# Substitutions in an antibody against HNS binding protein

The target was HNS binding protein, possibly a single domain of it. Its binding site combined a largely hydrophobic patch between helices, a neighboring loop, and an acidic stretch where a helix ended.

Target sequence: MAITKRVRVTFDSKFVASTDDINEFTKVLVGYSKRFMAGDNTLKGDEMALAEMAAKEGVEAAVALSIKMAYSKAIKSELSDDYVTVSNIRVEIKQ

Starting antibody Fv: VH: QVQLVQSGAEVKKPGASVKVSCKAFGYDSTNDVVHWVRQAPGQGLEWVGWIFPDNGMTRYAQKFQGRVTMTRDTSISTAYMELSRLRSDDTAVYYCARYRIGFLGREPEYWGQGTMVTVSS VL: DIQMTQSPSSVSASVGDRVTIACQASQSIDDNLNWYQQRPGKAPQLLIYKADSLDSGVPSRFSGSGSGTDFTLTINSLQPEDFATYYCQQYYRLPRTFGGGTKLEIK

The predicted pose of the binder on its target:
């Protein structure tokens, strides 16, 4: 008989970026925001989500969203196996 | 410039252990995901396992479970792989590969130069 | 485990040719596929991630395509420095698994 259990795992991680990395990414987000406001239909998937966030809520909110999305993808890829299905990933940014 | 430098070649007898190091230069490696991959002479690539940056969480391929331990010392930007109870079929080049989680997901990964481990009587 | 089947195992081609290399996963991996180049005596180098995204500094003559189970690496206008072995690798789930490799020999 097979056994199925729900498990909740919580851990902290440290995101590190240099001042140069932050400045370059901010330029990317400003560009996304401008393309969103111009109605650029070539924005797809994550680009569209970041562009909309940057345009509507500002660059800082879009930076937070990009970190959350990046962690969600990494966690799913690095923890999934034949026995474990990773779902309901929640990423919180702490100050 | 970003560079991963591994410890030098090792010659071991069956039953011994080997510990390979992988030191990062040129960036803050605190948030690296470190994978270890080996390649037997003339053969393809085989994943050994990984160590996640926080908590030291590790996952190993089943064939190495119980014989491999992966650790890291972030104060010196160094990751380690120790393989015990060596057999002749553990003869291979052992690579570390690192990537970190960036703003748009996985940043480009970097590979060390490889460490040849030879197991012979 | 997700098995990665790579074909052909070797190919000979001339400078200027177009070469394609196939990789098939035993189950869907979405677009979670890397392509690596390994030159003789060197560590593997990432060429393409997410099935079709070129890594920084990779020449535009390299391209990747596919999703699900079937993937292709294409080298347009083959150059002498492209002599190497190429590996696909899935990162959809653990364990990470590689294709058996394709050795590209330049005539």
């Amino acid at each position: 008989m097979a056994i199925t259990k729900r498990v909740r795992v919580t851990f902290d991680s440290k995101f590190v970026a240099s001042t140069d990395d932050i400045n370059e990414f901010t330029k990317v987000l400003v560009g996304y925001s401008k393309r969103f406001m111009a109605g650029d239909n070539t924005l797809k998937g994550d680009e569209m989500a970041l562009a909309e966030m940057a345009a509507k809520e500002g660059v800082e909110a879009a930076v937070a969203l990009s970190i959350k999305m990046a962690y969600s993808k990494a966690i799913k890829s690095e923890l999934s196996d034949d026995y474990v299905t990773v779902s309901n990933i929640r990423v919180e940014i702490k100050q | 410039q970003v560079q991963l430098v591994q410890s030098g070649a090792e010659v071991k007898k069956p039953g011994a252990s080997v510990k390979v190091s992988c030191k990062a230069f040129g960036y803050d490696s605190t948030n690296d995901v470190v994978h270890w991959v080996r390649q037997a002479p003339g053969q393809g690539l085989e994943w050994v396992g990984w160590i996640f940056p926080d908590n030291g969480m590790t996952r190993y391929a089943q064939k190495f479970q119980g014989r491999v331990t992966m650790t890291r010392d972030t104060s010196i930007s160094t990751a380690y792989m120790e393989l015990s109870r060596l057999r002749s079929d553990d003869t291979a080049v052992y690579y570390c590969a690192r990537y970190r989680i960036g703003f748009l997901g996985r940043e480009p990964e970097y590979w060390g130069q490889g460490t040849m481990v030879t197991v012979s009587s | 485990d997700i098995q990665m089947t790579q074909s052909p195992s070797s190919v000979s081609a001339s400078v200027g040719d177009r070469v394609t290399i196939a990789c098939q996963a035993s189950q869907s991996i979405d677009d979670n596929l890397n392509w690596y180049q390994q030159r003789p005596g060197k560590a593997p180098q990432l060429l393409i991630y997410k099935a079709d995204s070129l890594d920084s500094g990779v020449p535009s003559r390299f391209s990747g395509s596919g999703s699900g189970t079937d993937f292709t690496l294409t080298i347009n206008s083959l150059q002498p420095e492209d002599f190497a072995t190429y590996y696909c690798q899935q990162y959809y789930r653990l364990p990470r698994t590689f294709g058996g490799g394709t050795k590209l020999e330049i005539k």

Numbering ran sequentially along each chain, and residues labeled heavy or light are the antibody's. All structures and binding effects here came from computation, not from measurement.

## Heavy CDR3, light CDR3 and their surroundings

The first mutant, heavy Tyr99His, Phe103His and Gly105Phe, scored far below the starting design. Heavy Phe103 had nestled among target Phe15, Ile22, Phe25, Ile67 and their neighbors, while heavy Tyr99 had hydrogen-bonded to target Glu78 and heavy Gly105 had grazed target Ala70. The mutant could not be placed reliably. A polar histidine may have suited the hydrophobic patch poorly, but the substitutions could not be judged separately.

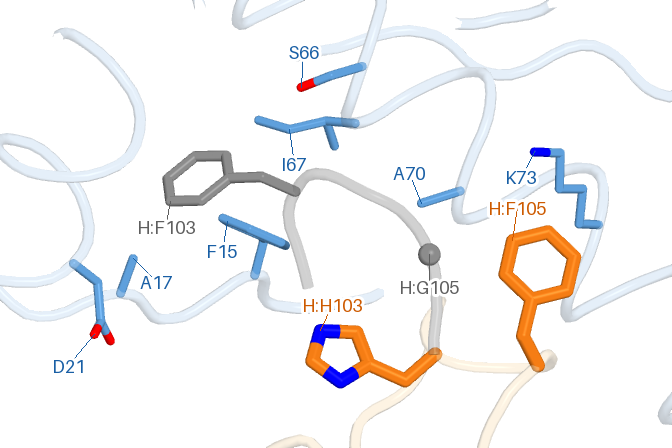
Heavy Phe103His and Gly105Phe are overlaid on the earlier pose near target Phe15, Ile67 and Ala70, with old side chains gray, new ones orange and target residues blue. Only one of the repeated predictions is pictured each time, with dashes for its possible hydrogen bonds; the discussion ignores those that don't recur across predictions.

Heavy Asp28Asn with light Arg93Leu and Leu94Ile left predicted binding about the same, and the starting design was kept. Light Leu93 still rested against target Ser80 and Asp81 but lacked arginine's salt bridge to Asp82. Light Ile94 preserved a backbone hydrogen bond to target Ser80. Heavy Asn28 drew back from target Val16 as heavy Asn31 gained contact with it, so gains and losses may have balanced.

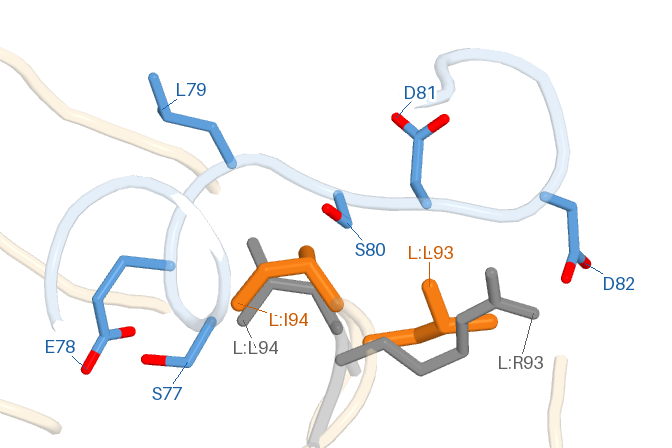
Light Leu94Ile and Arg93Leu are shown beside target Ser77 through Asp82.

Heavy Tyr99Leu with light Tyr92Ala and Leu94Asp was predicted to bind more weakly than the start. Light Tyr92 had only brushed the target, whereas light Leu94 had lain against target Glu78. No dependable pose emerged, but an aspartate there could have been repelled by the glutamate's negative charge.

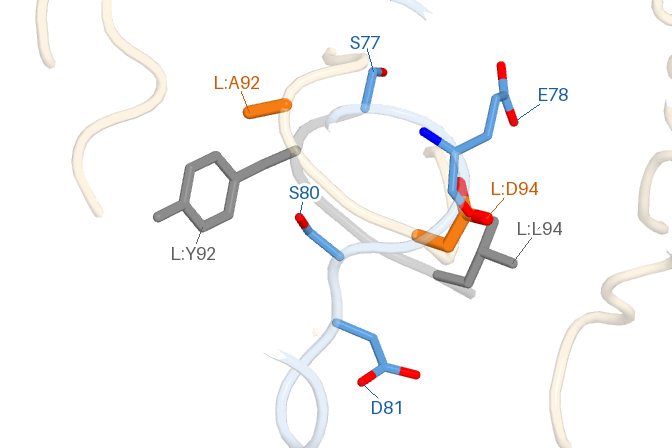
Light Leu94Asp and Tyr92Ala appear with target Ser77, Glu78, Ser80 and Asp81.

## The heavy-chain loops and the hydrophobic patch

The calculation strongly disfavored heavy Asn31Asp, Phe52Thr and Arg59Tyr.

Heavy Asn31 had hydrogen-bonded to target Ser13, Tyr71 and the Lys14 backbone, heavy Phe52 had leaned on target Phe11, and heavy Arg59 had paired with target Asp81. The new pose was uncertain, although removing a hydrogen-bond donor, an aromatic ring and a positive charge plausibly disturbed these interactions. The starting design stayed ahead.

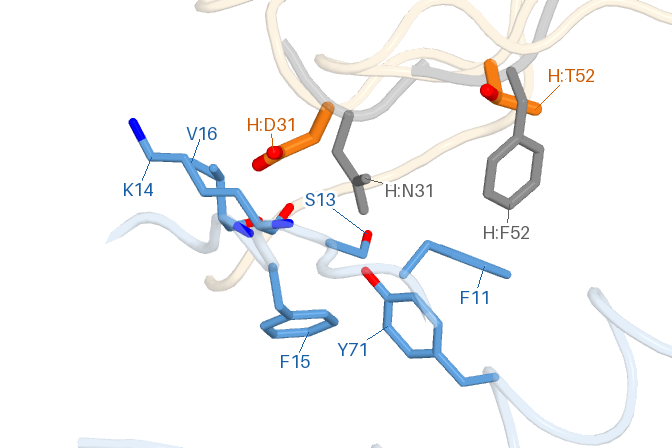
Heavy Asn31Asp and Phe52Thr are overlaid on the earlier pose near target Phe11, Ser13, Lys14 and Tyr71.

Heavy Pro53Tyr was predicted to improve binding and became the best design so far. Neither residue contacted the target consistently. Elsewhere, heavy Leu104 reached target Leu50, while some contacts with target Phe11, Lys14 and Val16 disappeared. Replacing a rigid proline may have let the loop settle differently, but the contacts did not explain the gain.

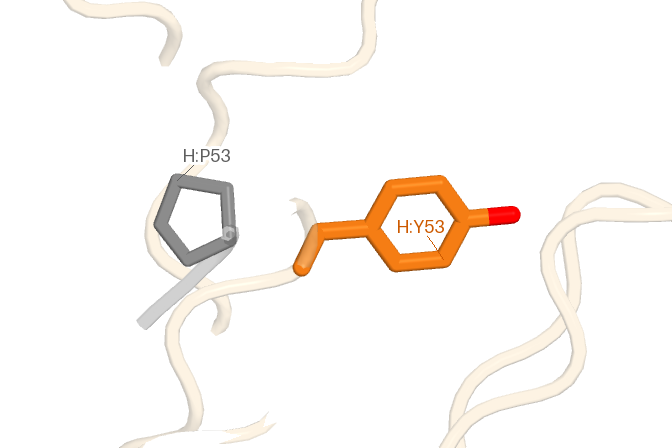
Heavy Pro53Tyr is shown with no target residue close enough to draw.

Added to that design, heavy Tyr99Ile and Phe103Leu with light Leu94Val came out ahead in the prediction, and all were carried forward. Heavy Leu103 occupied the same hydrophobic patch as phenylalanine, no longer reaching target Val63 but making a backbone hydrogen bond to Ser66. Light Val94 kept leucine's contacts, and heavy CDR1 closed in on target Val16. Heavy Ile99 gave up the hydrogen bond to target Glu78, which was evidently dispensable in this combination.

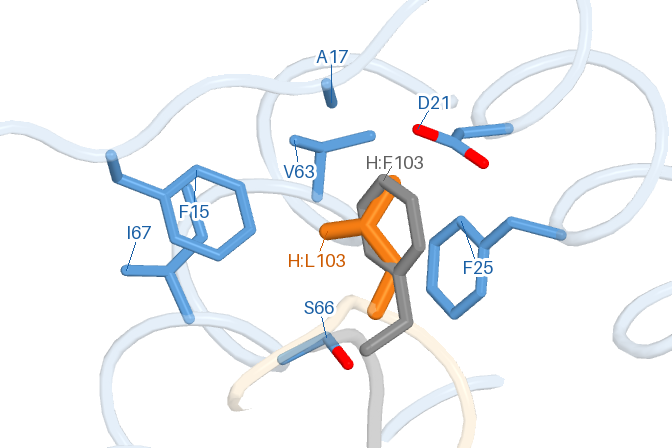
Heavy Phe103Leu is shown among target Phe15, Phe25, Val63, Ser66 and Ile67.

Heavy Asn31His and Phe52Ile with light Tyr91Ala scored far below the best design so far. Heavy His31 still hydrogen-bonded to the target loop's backbone, and light Ala91 skimmed target Ser77 as tyrosine had. Heavy Ile52 lost a faint contact, heavy Asp28 and Thr30 left target Val16, and heavy Trp50 lost its bond to the target Glu78 backbone. The cost may have arisen through these neighbors.

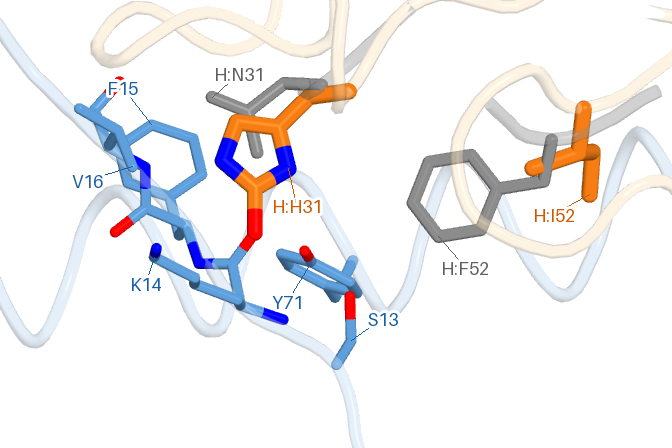
Heavy Asn31His and Phe52Ile appear beside target Ser13 through Val16 and Tyr71.

The mutant carrying heavy Met57Phe, Ile99Tyr and Arg106Pro was predicted to bind more tightly and became the best design so far. The restored heavy Tyr99 lay against target Glu78 and hydrogen-bonded to it. Heavy Pro106 settled onto target Lys73 and Ala74, where arginine had made no lasting contact. Heavy Phe57 lost methionine's contact with target Phe11, while heavy Asn31 regained its bond to target Tyr71. A hydroxyl for the carboxylate and a compact, uncharged ring beside the lysine both made chemical sense, though neither substitution was tested alone.

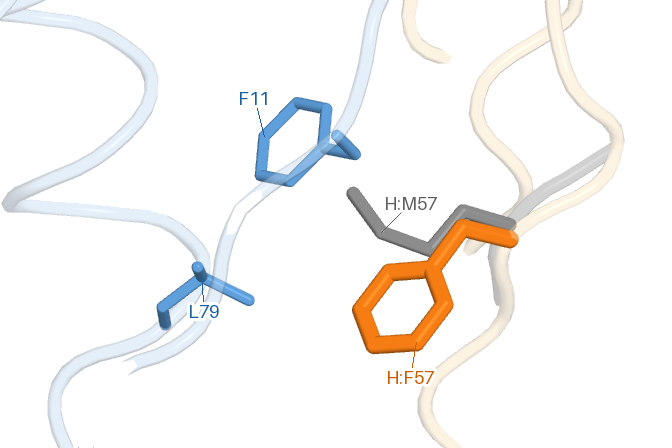
Heavy Met57Phe is shown with target Phe11 and Leu79.

## Around target Glu78

Heavy Trp50Tyr and Tyr99Arg with light Arg93Thr came out far behind in the prediction. Heavy Tyr50 kept its bond to the target Glu78 backbone but lost contact with Leu79, and light Thr93 no longer reached target Asp81 or Asp82. Heavy Arg99 failed to engage target Glu78 despite its opposite charge, a reminder that salt bridges also need suitable geometry.

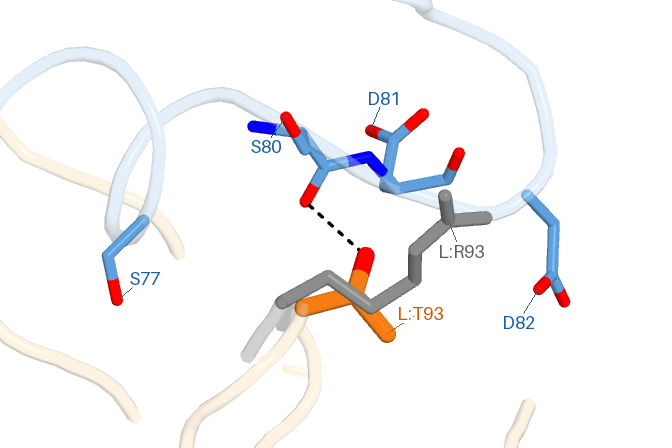
Light Arg93Thr appears with target Ser77, Ser80, Asp81 and Asp82.

Heavy Asn31Met, Tyr99Asn and Pro106Asn were together predicted to impair binding greatly. Heavy Met31 touched target Tyr71 but made none of asparagine's hydrogen bonds. The new asparagines no longer held target Glu78, Lys73 or Ala74, so the result probably reflected losses at both loop and helix.

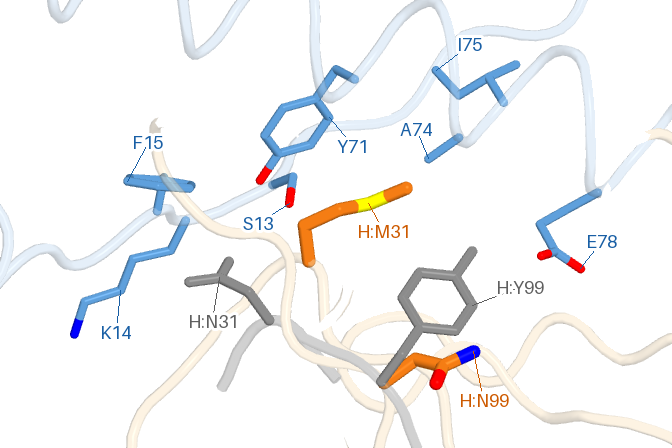
Heavy Asn31Met and Tyr99Asn are shown near target Lys14, Phe15, Tyr71 and Glu78.

Heavy Pro106Trp, on its own, scored below the best design so far. Tryptophan lay against target Ala74 and Glu78 instead of Lys73 and Ala74. Some contacts formed elsewhere, but heavy Val33 left target Glu78, and heavy Asn31 lost its bonds to target Lys14 and Tyr71. The bulkier side chain, or the loss of proline's rigidity, may have shifted the surrounding interface.

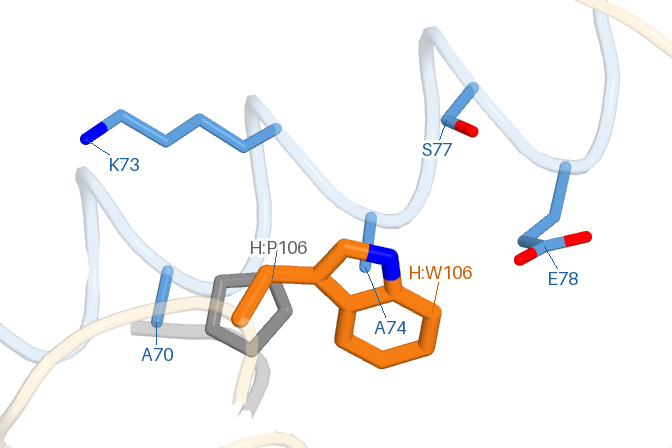
Heavy Pro106Trp appears beside target Ala70, Lys73, Ala74, Ser77 and Glu78.

## The acidic loop and the edges of the site

Heavy Phe52Val and Arg59Lys with light Arg93Phe was strongly disfavored by the calculation. Heavy Lys59 kept the salt bridge to target Asp81 but not arginine's bond to the Leu79 backbone, so conserving charge did not conserve every interaction. Light Phe93 lay along the acidic loop without arginine's polar bonds, and heavy Val52 lost phenylalanine's glancing contacts.

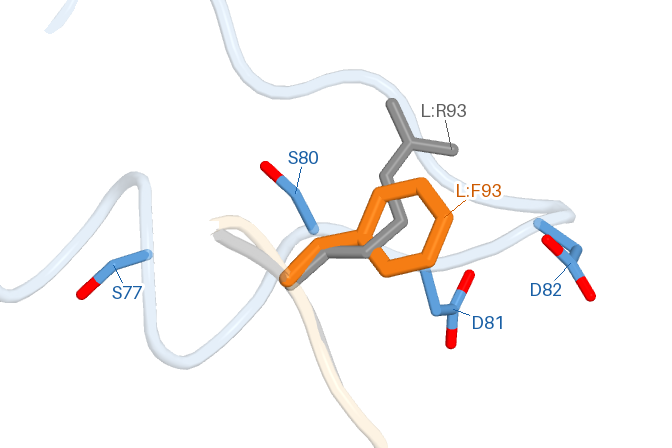
Light Arg93Phe is shown with target Ser77, Ser80, Asp81 and Asp82.

With heavy Tyr99Lys and Gly105Leu and light Arg93Tyr, the antibody was predicted to bind far more weakly. Heavy Lys99, like arginine earlier, did not engage target Glu78, and light Tyr93 lacked the salt bridge to target Asp82. Heavy Leu105 reached target Asp46, Glu47 and Leu50, while heavy CDR1 lost contacts with target Val16. The added surface apparently did not offset the losses.

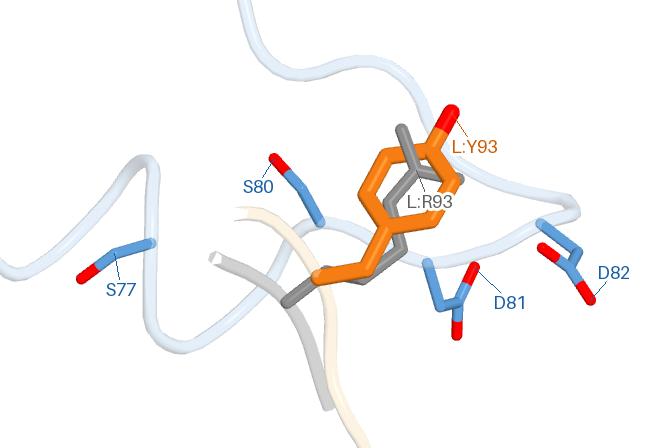
Light Arg93Tyr appears near target Ser77, Ser80, Asp81 and Asp82.

Heavy Phe52Met and Phe57Ser with light Arg93Ser came out behind in the prediction. Heavy Met52 gained contact with target Phe11, and heavy position 57 still had no stable partner. Light Ser93 touched only target Ser80. Losing target Asp81 and Asp82 may have contributed, although the earlier leucine mutant had shed the salt bridge without a net penalty.

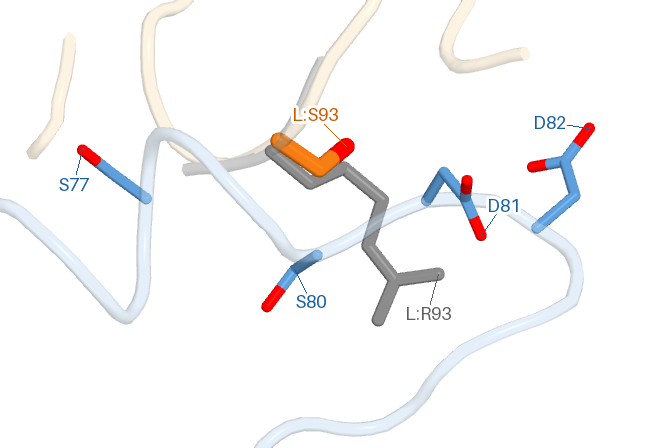
Light Arg93Ser is shown beside target Ser77, Ser80, Asp81 and Asp82.

Heavy Thr30Gln, His35Thr and Pro106Ile scored far below the best design so far. Heavy Thr30 had rested on target Lys14 and Val16, heavy His35 had hydrogen-bonded to target Glu78, and heavy Pro106 had sat against the helix. None of the replacements maintained contact, so any of them could have contributed.

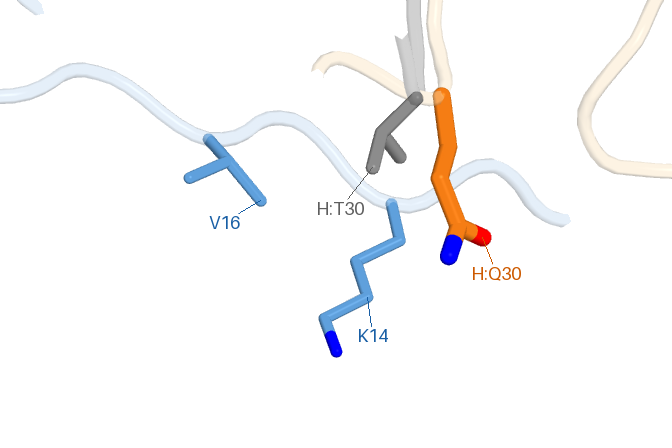
Heavy Thr30Gln appears with target Lys14 and Val16.

## The whole interface

The best design overall carried heavy Pro53Tyr, Met57Phe, Phe103Leu and Arg106Pro with light Leu94Val, heavy position 99 having returned to tyrosine. It was predicted to bind far more tightly than the start, with moderate confidence in the modelled interface.

Final design: VH: QVQLVQSGAEVKKPGASVKVSCKAFGYDSTNDVVHWVRQAPGQGLEWVGWIFYDNGFTRYAQKFQGRVTMTRDTSISTAYMELSRLRSDDTAVYYCARYRIGLLGPEPEYWGQGTMVTVSS VL: DIQMTQSPSSVSASVGDRVTIACQASQSIDDNLNWYQQRPGKAPQLLIYKADSLDSGVPSRFSGSGSGTDFTLTINSLQPEDFATYYCQQYYRVPRTFGGGTKLEIK

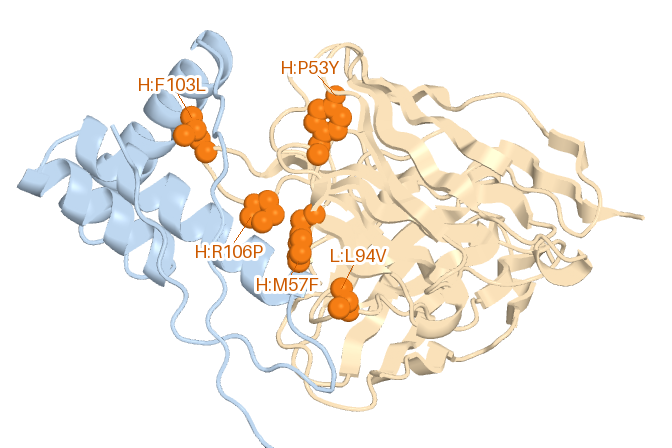
The whole final complex is shown with the target pale blue, the antibody pale orange and side chains that differ from the start as orange spheres.

The predictions favored nonpolar side chains against the target's helices: heavy Ile101, Leu103 and Leu104, with a compact proline at heavy 106. Around target Glu78 they favored hydrogen-bond donors and positive charge, supplied by heavy His35, Trp50 and Tyr99 and light Arg96, although isoleucine at heavy 99 was tolerated. Heavy Arg59, heavy Arg100 and light Arg93 paired with target aspartates. Heavy Thr30 and Asn31 offered small polar side chains to the loop around target Lys14, and light 94 accepted leucine, isoleucine or valine. Tyrosine was preferred to proline at heavy 53, for unclear reasons.

The clearest substitution to avoid was tryptophan at heavy 106. On the weaker evidence of combined substitutions, the predictions also disfavored positive charge at heavy 99, histidine at heavy 103, bulk at heavy 105, aspartate at light 94, and replacing heavy Asn31, Phe52 or Arg59.